Biochemist: A phenylalanine on one strand of the target, a GNAT family acetyltransferase, lies against both helices of our 72-residue minibinder.

The target sequence is MQIKQATSADLETVCQFYQEVCAQQQGDEYGADWHWGVYPNRDLLADRIDNGMVVEGLVNGQVATVGILTTGEDPNYRQVSWAIAAPEQQITVLHLFAVSKNFRGQGLAKQMLQKLFEFAKNKGYAVMHLDVMTGNVPAERAYVKSGFRFAGEVVLHYEDIGDTSAHMYERKL

The starting binder is DNTILNDVLNEYMPKVLKLFNYPELKDFFRRAFDRYGELVAAGADPNDPEDAKELRAKMKETIEKIIEEKLQ

Modelled complex:
């Protein structure tokens, strides 16, 4: 699997990836509560391409997996008592991490996480933060197997979708 | 600062995530957090080194008991 950082030329492909992921989650008992057009949406993805880091994992020229990295602590994450201390500019948050259902069962989630750690480390980040909605046991297992450590259970507040209970994870890079 | 509870939870996390389905995992975290809260409410001070050592030991015992119940 090869990784690349998306540019504005990739926006349509990235949108199509998340549209498919959102449709697949409607059939999943344990899926993230993502709704295409609300979260994520085209304007958000365009902004993350321009101002963040949208990282694609490619298999045979097809986008199999995407992870989105942002710089600095997420405001919702400031209530967490993180064990790994880092300057704000050395914190990256992983958002919207997904593997296409068409590519499941090939170990791509683990492989992509390793490549994201390497990518972030090469960019000068010291720690990666993320959240997992409570009940997504397969995701928690994948993160723990990849070296993430549990940092707390919190309620995250989102204007568009309300309050969400989540498990918080951190990993040294 | 909940570092003590999180450290203990992380020692068992790979095993717990393998053994428990979602309802069981939710119950596991509730029981662990409730027990930790009871100990602190009863006077244990997480910032005191001797209390911290005892909190860690009691939380390990609690978590291992919950795991043992699942394995039986």
């Amino acid at each position: 699997m090869q990784i690349k950082q998306a540019t504005s030329a990739d926006l349509e492909t990235v949108c199509q990836f998340y549209q498919e992921v959102c449709a697949q989650q409607q059939g999943d008992e344990y899926g993230a509560d993502w709704h295409w057009g609300v979260y994520p949406n085209r304007d958000l993805l365009a902004d993350r391409i321009d101002n963040g880091m949208v990282v694609e994992g490619l298999v045979n020229g097809q986008v199999a997996t995407v992870g989105i990295l942002t710089t600095g602590e997420d405001p919702n994450y400031r209530q967490v008592s993180w064990a790994i201390a880092a300057p704000e500019q050395q914190i990256t948050v992983l958002h919207l991490f997904a593997v296409s259902k068409n590519f499941r069962g090939q170990g791509l989630a683990k492989q992509m996480l390793q490549k994201l750690f390497e990518f972030a480390k090469n960019k000068g980040y010291a720690v990666m933060h993320l959240d997992v909605m409570t009940g997504n046991v397969p995701a928690e297992r994948a993160y723990v197997k990849s070296g993430f450590r549990f940092a707390g259970e919190v309620v995250l507040h989102y204007e568009d979708i309300g309050d969400t209970s989540a498990h918080m994870y951190e990993r040294k890079l | 600062d909940n570092t003590i509870l999180n450290d203990v939870l992380n020692e068992y996390m790979p095993k717990v995530l393998k053994l428990f389905n979602y309802p069981e995992l939710k119950d596991f975290f509730r029981r662990a957090f409730d027990r930790y809260g009871e100990l602190v409410a009863a006077g244990a001070d997480p910032n005191d080194p001797e209390d911290a050592k005892e909190l860690r030991a009691k939380m390990k015992e609690t978590i291992e008991k919950i795991i043992e119940e699942k394995l039986q």

Structural biologist: Every structure and binding effect we discuss is inferred by computation, not observed.

Biochemist: In the binder's second helix, Tyr22 rests on target Thr134 and Gly135. Does Tyr22 to Pro make it a weaker binder?

Structural biologist: No, a stronger one, by prediction, and this becomes the current lead. Pro22 meets target Tyr30, Gly135 and Val137, while binder Pro23, Leu25 and Lys26 gain contacts. The compact, rigid ring may let this end of the helix settle closer.

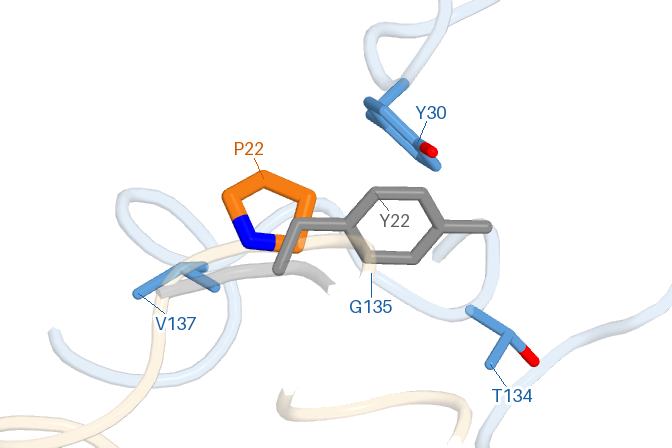
Tyr22 to Pro near target Tyr30, Thr134, Gly135 and Val137, with the old side chain gray, the new one orange and target residues blue. Throughout, dashed lines are the polar contacts of just the one model drawn; only those that persist from model to model count as bonds in the text.

Biochemist: Binder Asn6 touches target Phe150 and hydrogen-bonds to the Ala151 backbone, Leu9 touches Phe150, and Leu25 touches Val137. What would you expect from Asn6 to Leu, Leu9 to Val and Leu25 to Asp together?

Structural biologist: Weaker binding, likely, so we drop them. Leu6 and Val9 still reach Phe150, but the hydrogen bond goes and Asp25 has no stable partner. A carboxylate may suit the nonpolar Val137 poorly, though no substitution is isolated here.

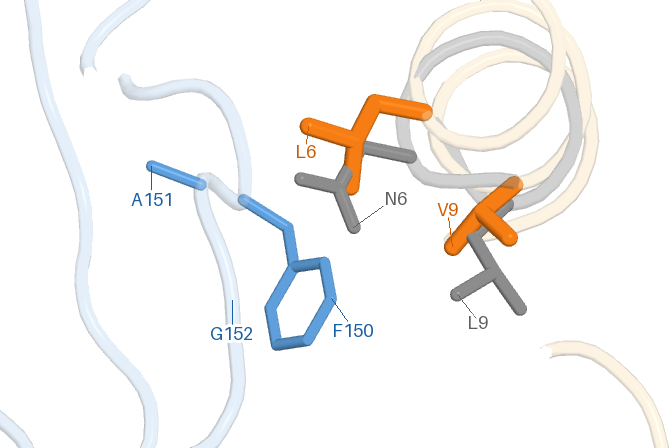
Asn6 to Leu and Leu9 to Val beside target Phe150, Ala151 and Gly152.

Biochemist: Binder Pro23 lies against target Tyr30. How does Pro23 to Lys rank against the current lead?

Structural biologist: They look equivalent in the predictions, so proline stays. Lys23 leaves Tyr30 and binder Leu25 leaves Val137, suggesting that neither contact contributes much.

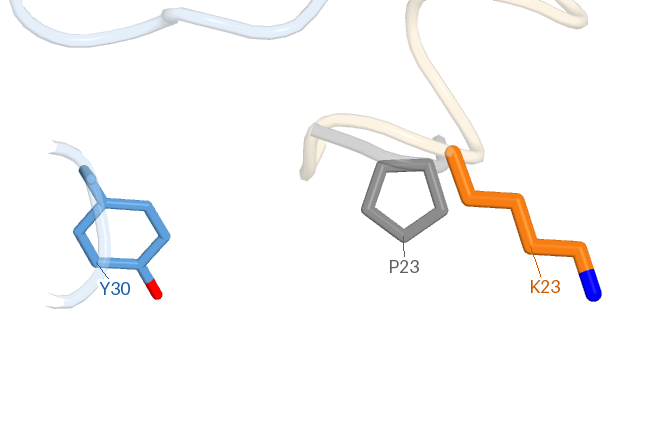
Pro23 to Lys beside target Tyr30.

Biochemist: Could Leu9 to Ile, where the binder touches target Phe150, cost some grip?

Structural biologist: No, the modelled grip stays as before, and we keep leucine. Isoleucine covers the same ring, probably because its size and hydrophobicity are similar.

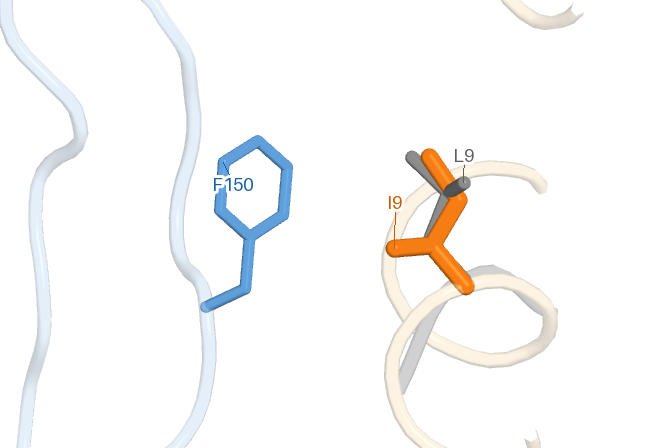
Leu9 to Ile beside target Phe150.

Biochemist: Binder Leu25 touches only target Val137. True or false: Leu25 to Tyr strengthens binding.

Structural biologist: True, predicted binding improves, making this the current lead. Tyr25 retains Val137 and hydrogen-bonds to target Glu140 and His167. Its ring plausibly preserves nonpolar packing while carrying a hydroxyl to partners that leucine cannot bond with.

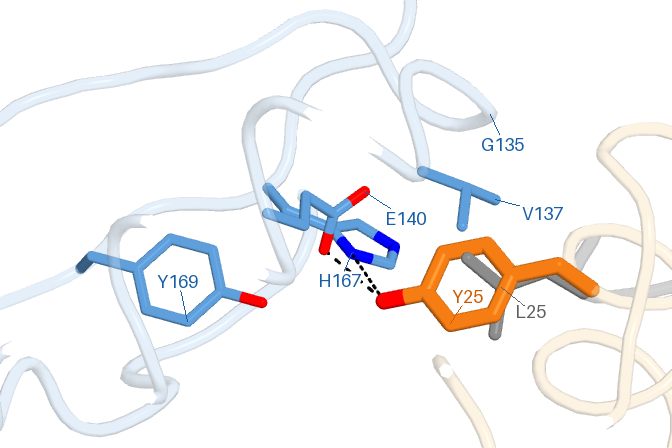
Leu25 to Tyr among target Gly135, Val137, Glu140, His167 and Tyr169.

Biochemist: In the binder's first helix, Asn10 contacts target Arg149 and Phe150 and hydrogen-bonds to the Phe150 backbone. Does Asn10 to Ser strengthen or weaken the complex?

Structural biologist: It weakens the modelled complex greatly, so asparagine stays. Serine keeps the hydrogen bond but loses the packing against both residues. Apparently that bond alone is insufficient.

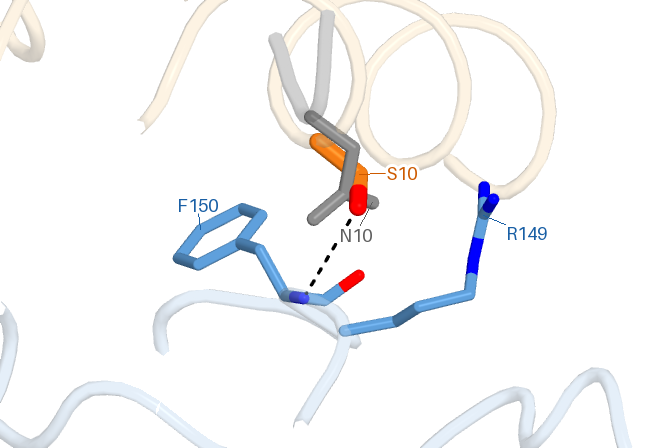
Asn10 to Ser beside target Arg149 and Phe150.

Biochemist: Binder Leu17 sits against target Val137, Glu140, Arg141 and Val144, its backbone hydrogen-bonded to Arg141. Does Leu17 to Met make a weaker binder?

Structural biologist: Yes, far weaker in the prediction, and we discard it. Methionine keeps those contacts, but binder Met13 and Pro14 lose Val144, and Pro22 loses Val137. The longer, unbranched chain may disturb how its neighbors sit.

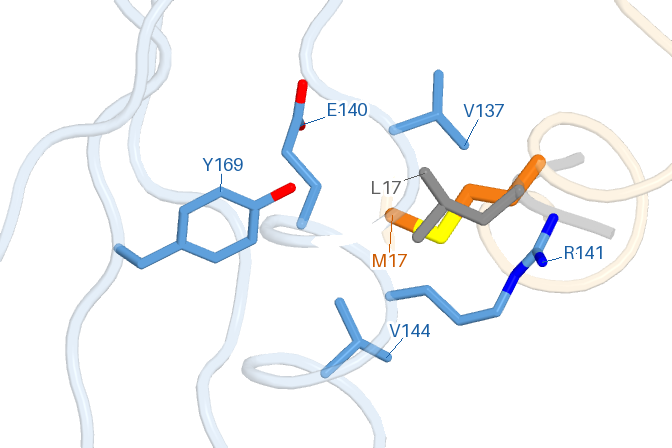
Leu17 to Met among target Val137, Glu140, Arg141, Val144 and Tyr169.

Biochemist: What would you expect from Asn6 to Leu alone, given that asparagine's contact with target Phe150 and bond to Ala151?

Structural biologist: Roughly unchanged binding, so it isn't adopted. Leucine lies against both residues without the hydrogen bond, perhaps compensating through packing. That points to binder position 9 or 25 in the earlier triple mutant, although the lead has since changed.

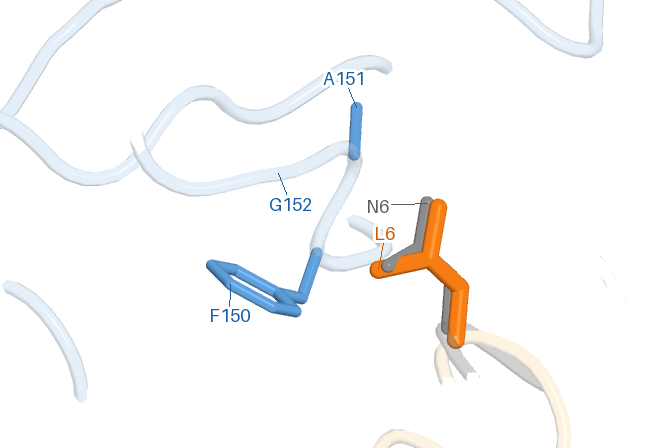
Asn6 to Leu beside target Phe150, Ala151 and Gly152.

Biochemist: Binder Asn10 has its backbone partner at target Phe150 and also touches Arg149. Which binds more strongly, Asn10 to Leu or the current lead?

Structural biologist: The current lead, by a wide predicted margin, so it stands. The mutant has no reliable modelled placement, leaving its contacts unknown. Leucine's side chain cannot hydrogen-bond, so with the serine result I infer that this position needs both polarity and sufficient size.

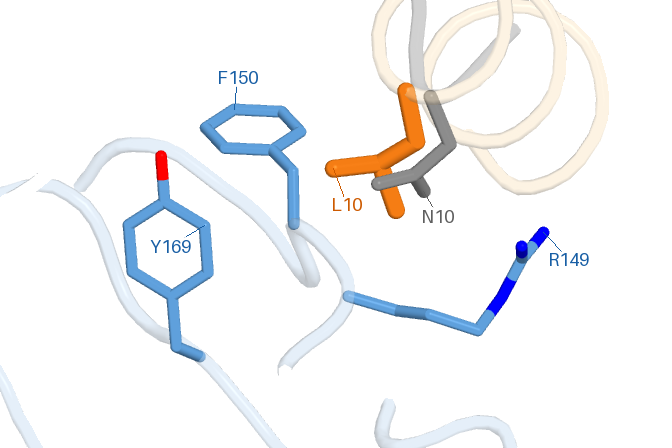
Asn10 to Leu, laid onto the earlier design's pose, beside target Arg149, Phe150 and Tyr169.

Biochemist: Binder Pro14 leans on target Val144. Could Pro14 to Thr loosen the grip?

Structural biologist: No, the computed grip holds steady, and proline remains. Threonine only grazes Val144, so close packing here seems optional.

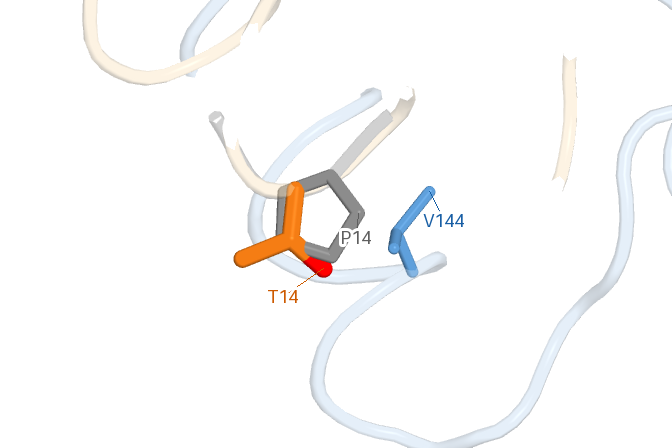
Pro14 to Thr beside target Val144.

Biochemist: Binder Asp1 brushes target Ser81, Thr3 has no consistent contact, and Lys18 brushes Arg141. True or false: combining Asp1 to Ser, Thr3 to Leu and Lys18 to Glu strengthens binding.

Structural biologist: True, binding is predicted to improve, and all three enter the current lead. Ser1 has no lasting contact, Leu3 meets target Ser81 and Ala83, and Glu18 still only skims Arg141. A negative charge near that arginine could help, but we cannot credit any single substitution.

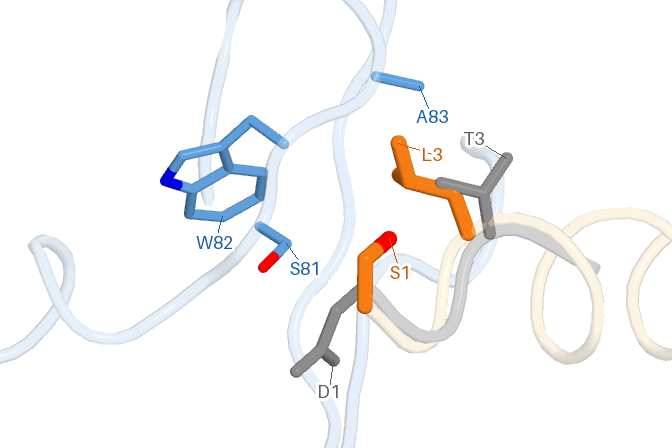
Thr3 to Leu and Asp1 to Ser near target Ser81, Trp82 and Ala83.

Biochemist: With binder Leu3 on target Ser81 and Ala83, does Leu3 to Phe strengthen or weaken the complex?

Structural biologist: Neither, by prediction, so leucine stays. The larger ring also reaches target Trp82, but covering more of this loop brings no evident benefit.

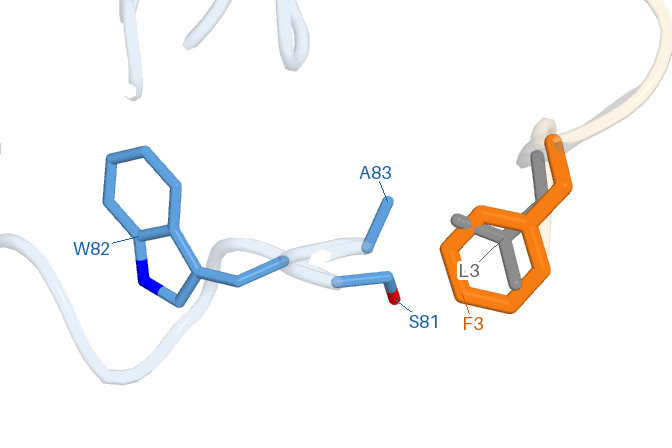
Leu3 to Phe beside target Ser81, Trp82 and Ala83.

Biochemist: Does Leu3 to Asn, at that same contact with target Ser81 and Ala83, make a weaker binder?

Structural biologist: No, predicted binding is unchanged, as is the current lead. Asn3 hardly reaches Ser81, and binder Asp7 loses its salt bridge to target Arg149. Leu3's packing therefore seems a poor explanation for the triple mutant's gain.

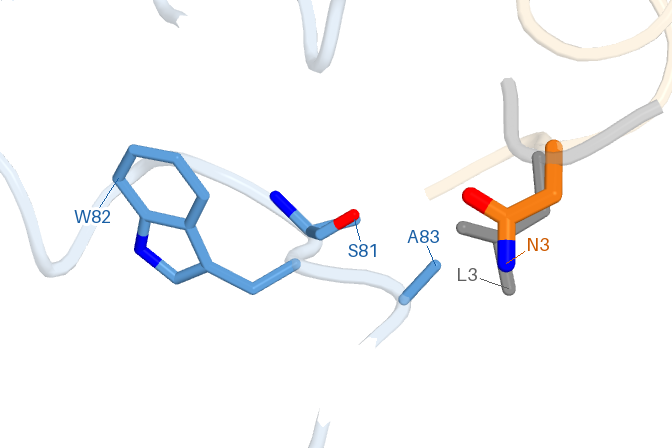
Leu3 to Asn beside target Ser81, Trp82 and Ala83.

Biochemist: What would you expect if binder Pro23, resting on target Tyr30, went to Ile?

Structural biologist: About the same binding, so we retain proline. Like lysine, isoleucine makes no persistent contact, again suggesting a tolerant position.

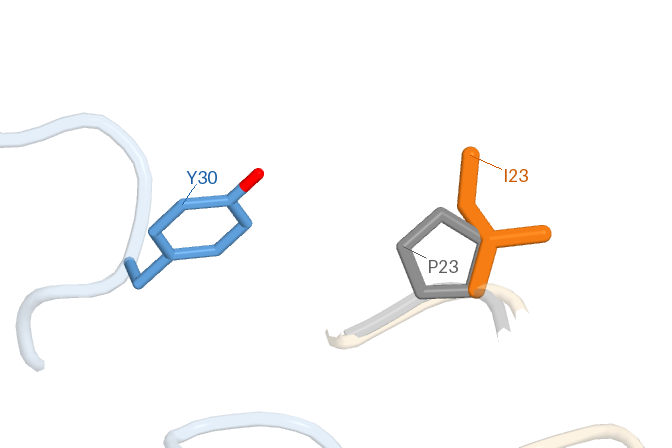
Pro23 to Ile beside target Tyr30.

Biochemist: Binder Leu9 touches target Phe150, Leu17 spans Val137, Glu140, Arg141 and Val144, and Phe20, in a loop, grazes Val137. Rank a mutant with Leu9 to Lys, Leu17 to Met and Phe20 to Leu against the current lead.

Structural biologist: The current lead is predicted to bind far more strongly and stays. No dependable pose emerges for the mutant. Met17 was already damaging alone and could account for this, so the other substitutions cannot be judged.

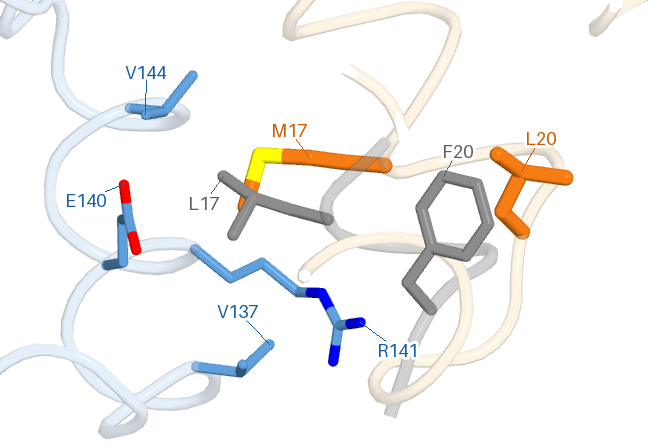
Leu17 to Met and Phe20 to Leu near target Val137, Glu140, Arg141 and Val144.

Biochemist: Binder Asp7 pairs with target Arg149, Leu17 occupies that patch between Val137 and Val144, and Phe33 contacts Phe150 and Glu153. Could Asp7 to Gln, Leu17 to Gln and Phe33 to Leu together cost some grip?

Structural biologist: Yes, the modelled grip loosens sharply, and we discard them. The salt bridge goes, and Leu33 only grazes Glu153. Gln17 touches Glu140 and hydrogen-bonds to target Tyr169 but leaves both valines and Arg141. Lost hydrophobic packing is a plausible cause, though the blame cannot be divided.

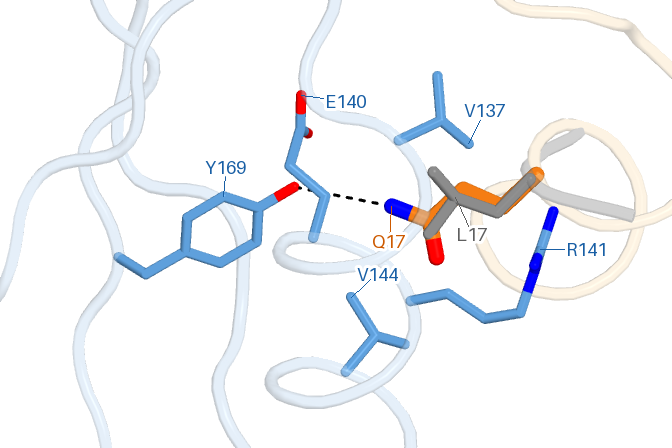
Leu17 to Gln among target Val137, Glu140, Arg141, Val144 and Tyr169.

Biochemist: Binder Phe29 lies against target Phe150 and His167. True or false: Phe29 to Asn strengthens binding.

Structural biologist: False; predicted binding is essentially unchanged, and phenylalanine stays. Asn29 hydrogen-bonds to target Glu153 and His167, perhaps offsetting the lost ring contacts.

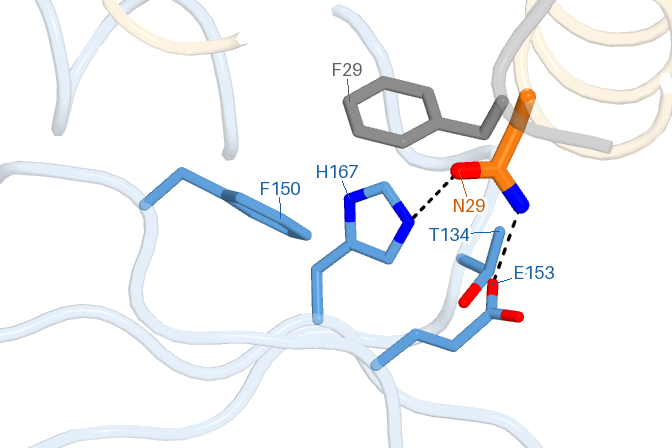
Phe29 to Asn among target Thr134, Phe150, Glu153 and His167.

Biochemist: Which design comes out best?

Structural biologist: The one combining Asp1 to Ser, Thr3 to Leu, Lys18 to Glu, Tyr22 to Pro and Leu25 to Tyr. It is predicted to bind far better than the start, with a confidently modelled interface.

Its sequence is SNLILNDVLNEYMPKVLELFNPPEYKDFFRRAFDRYGELVAAGADPNDPEDAKELRAKMKETIEKIIEEKLQ

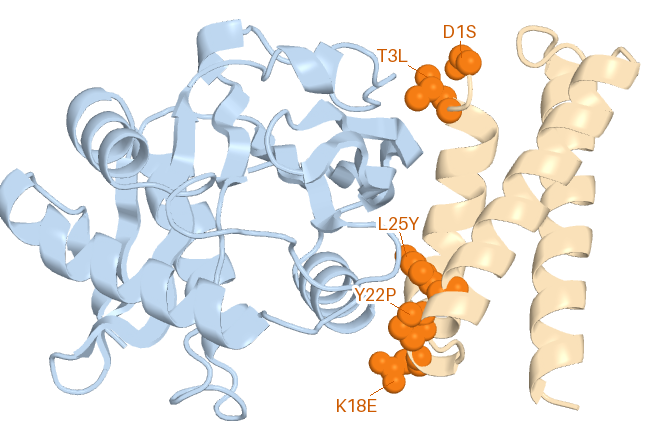
The final complex, with the target pale blue, the binder pale orange and side chains that differ from the start as orange spheres.

Biochemist: What does this target want from a binder?

Structural biologist: The predictions favor asparagine at binder position 10, both packing and hydrogen-bonding at target Phe150, and leucine at 17 against Val137 and Val144. They also favor compact proline at 22, near target Gly135, and tyrosine at 25, whose hydroxyl can reach Glu140 and His167.

Binder positions 3, 6, 14, 23 and 29 tolerate quite different side chains, and 9 accepts isoleucine. Ser1, Leu3 and Glu18 are supported only as a group. The predictions argue against serine or leucine at 10 and methionine at 17, and less certainly against glutamine at 17 or aspartate at 25, which appear only in combinations.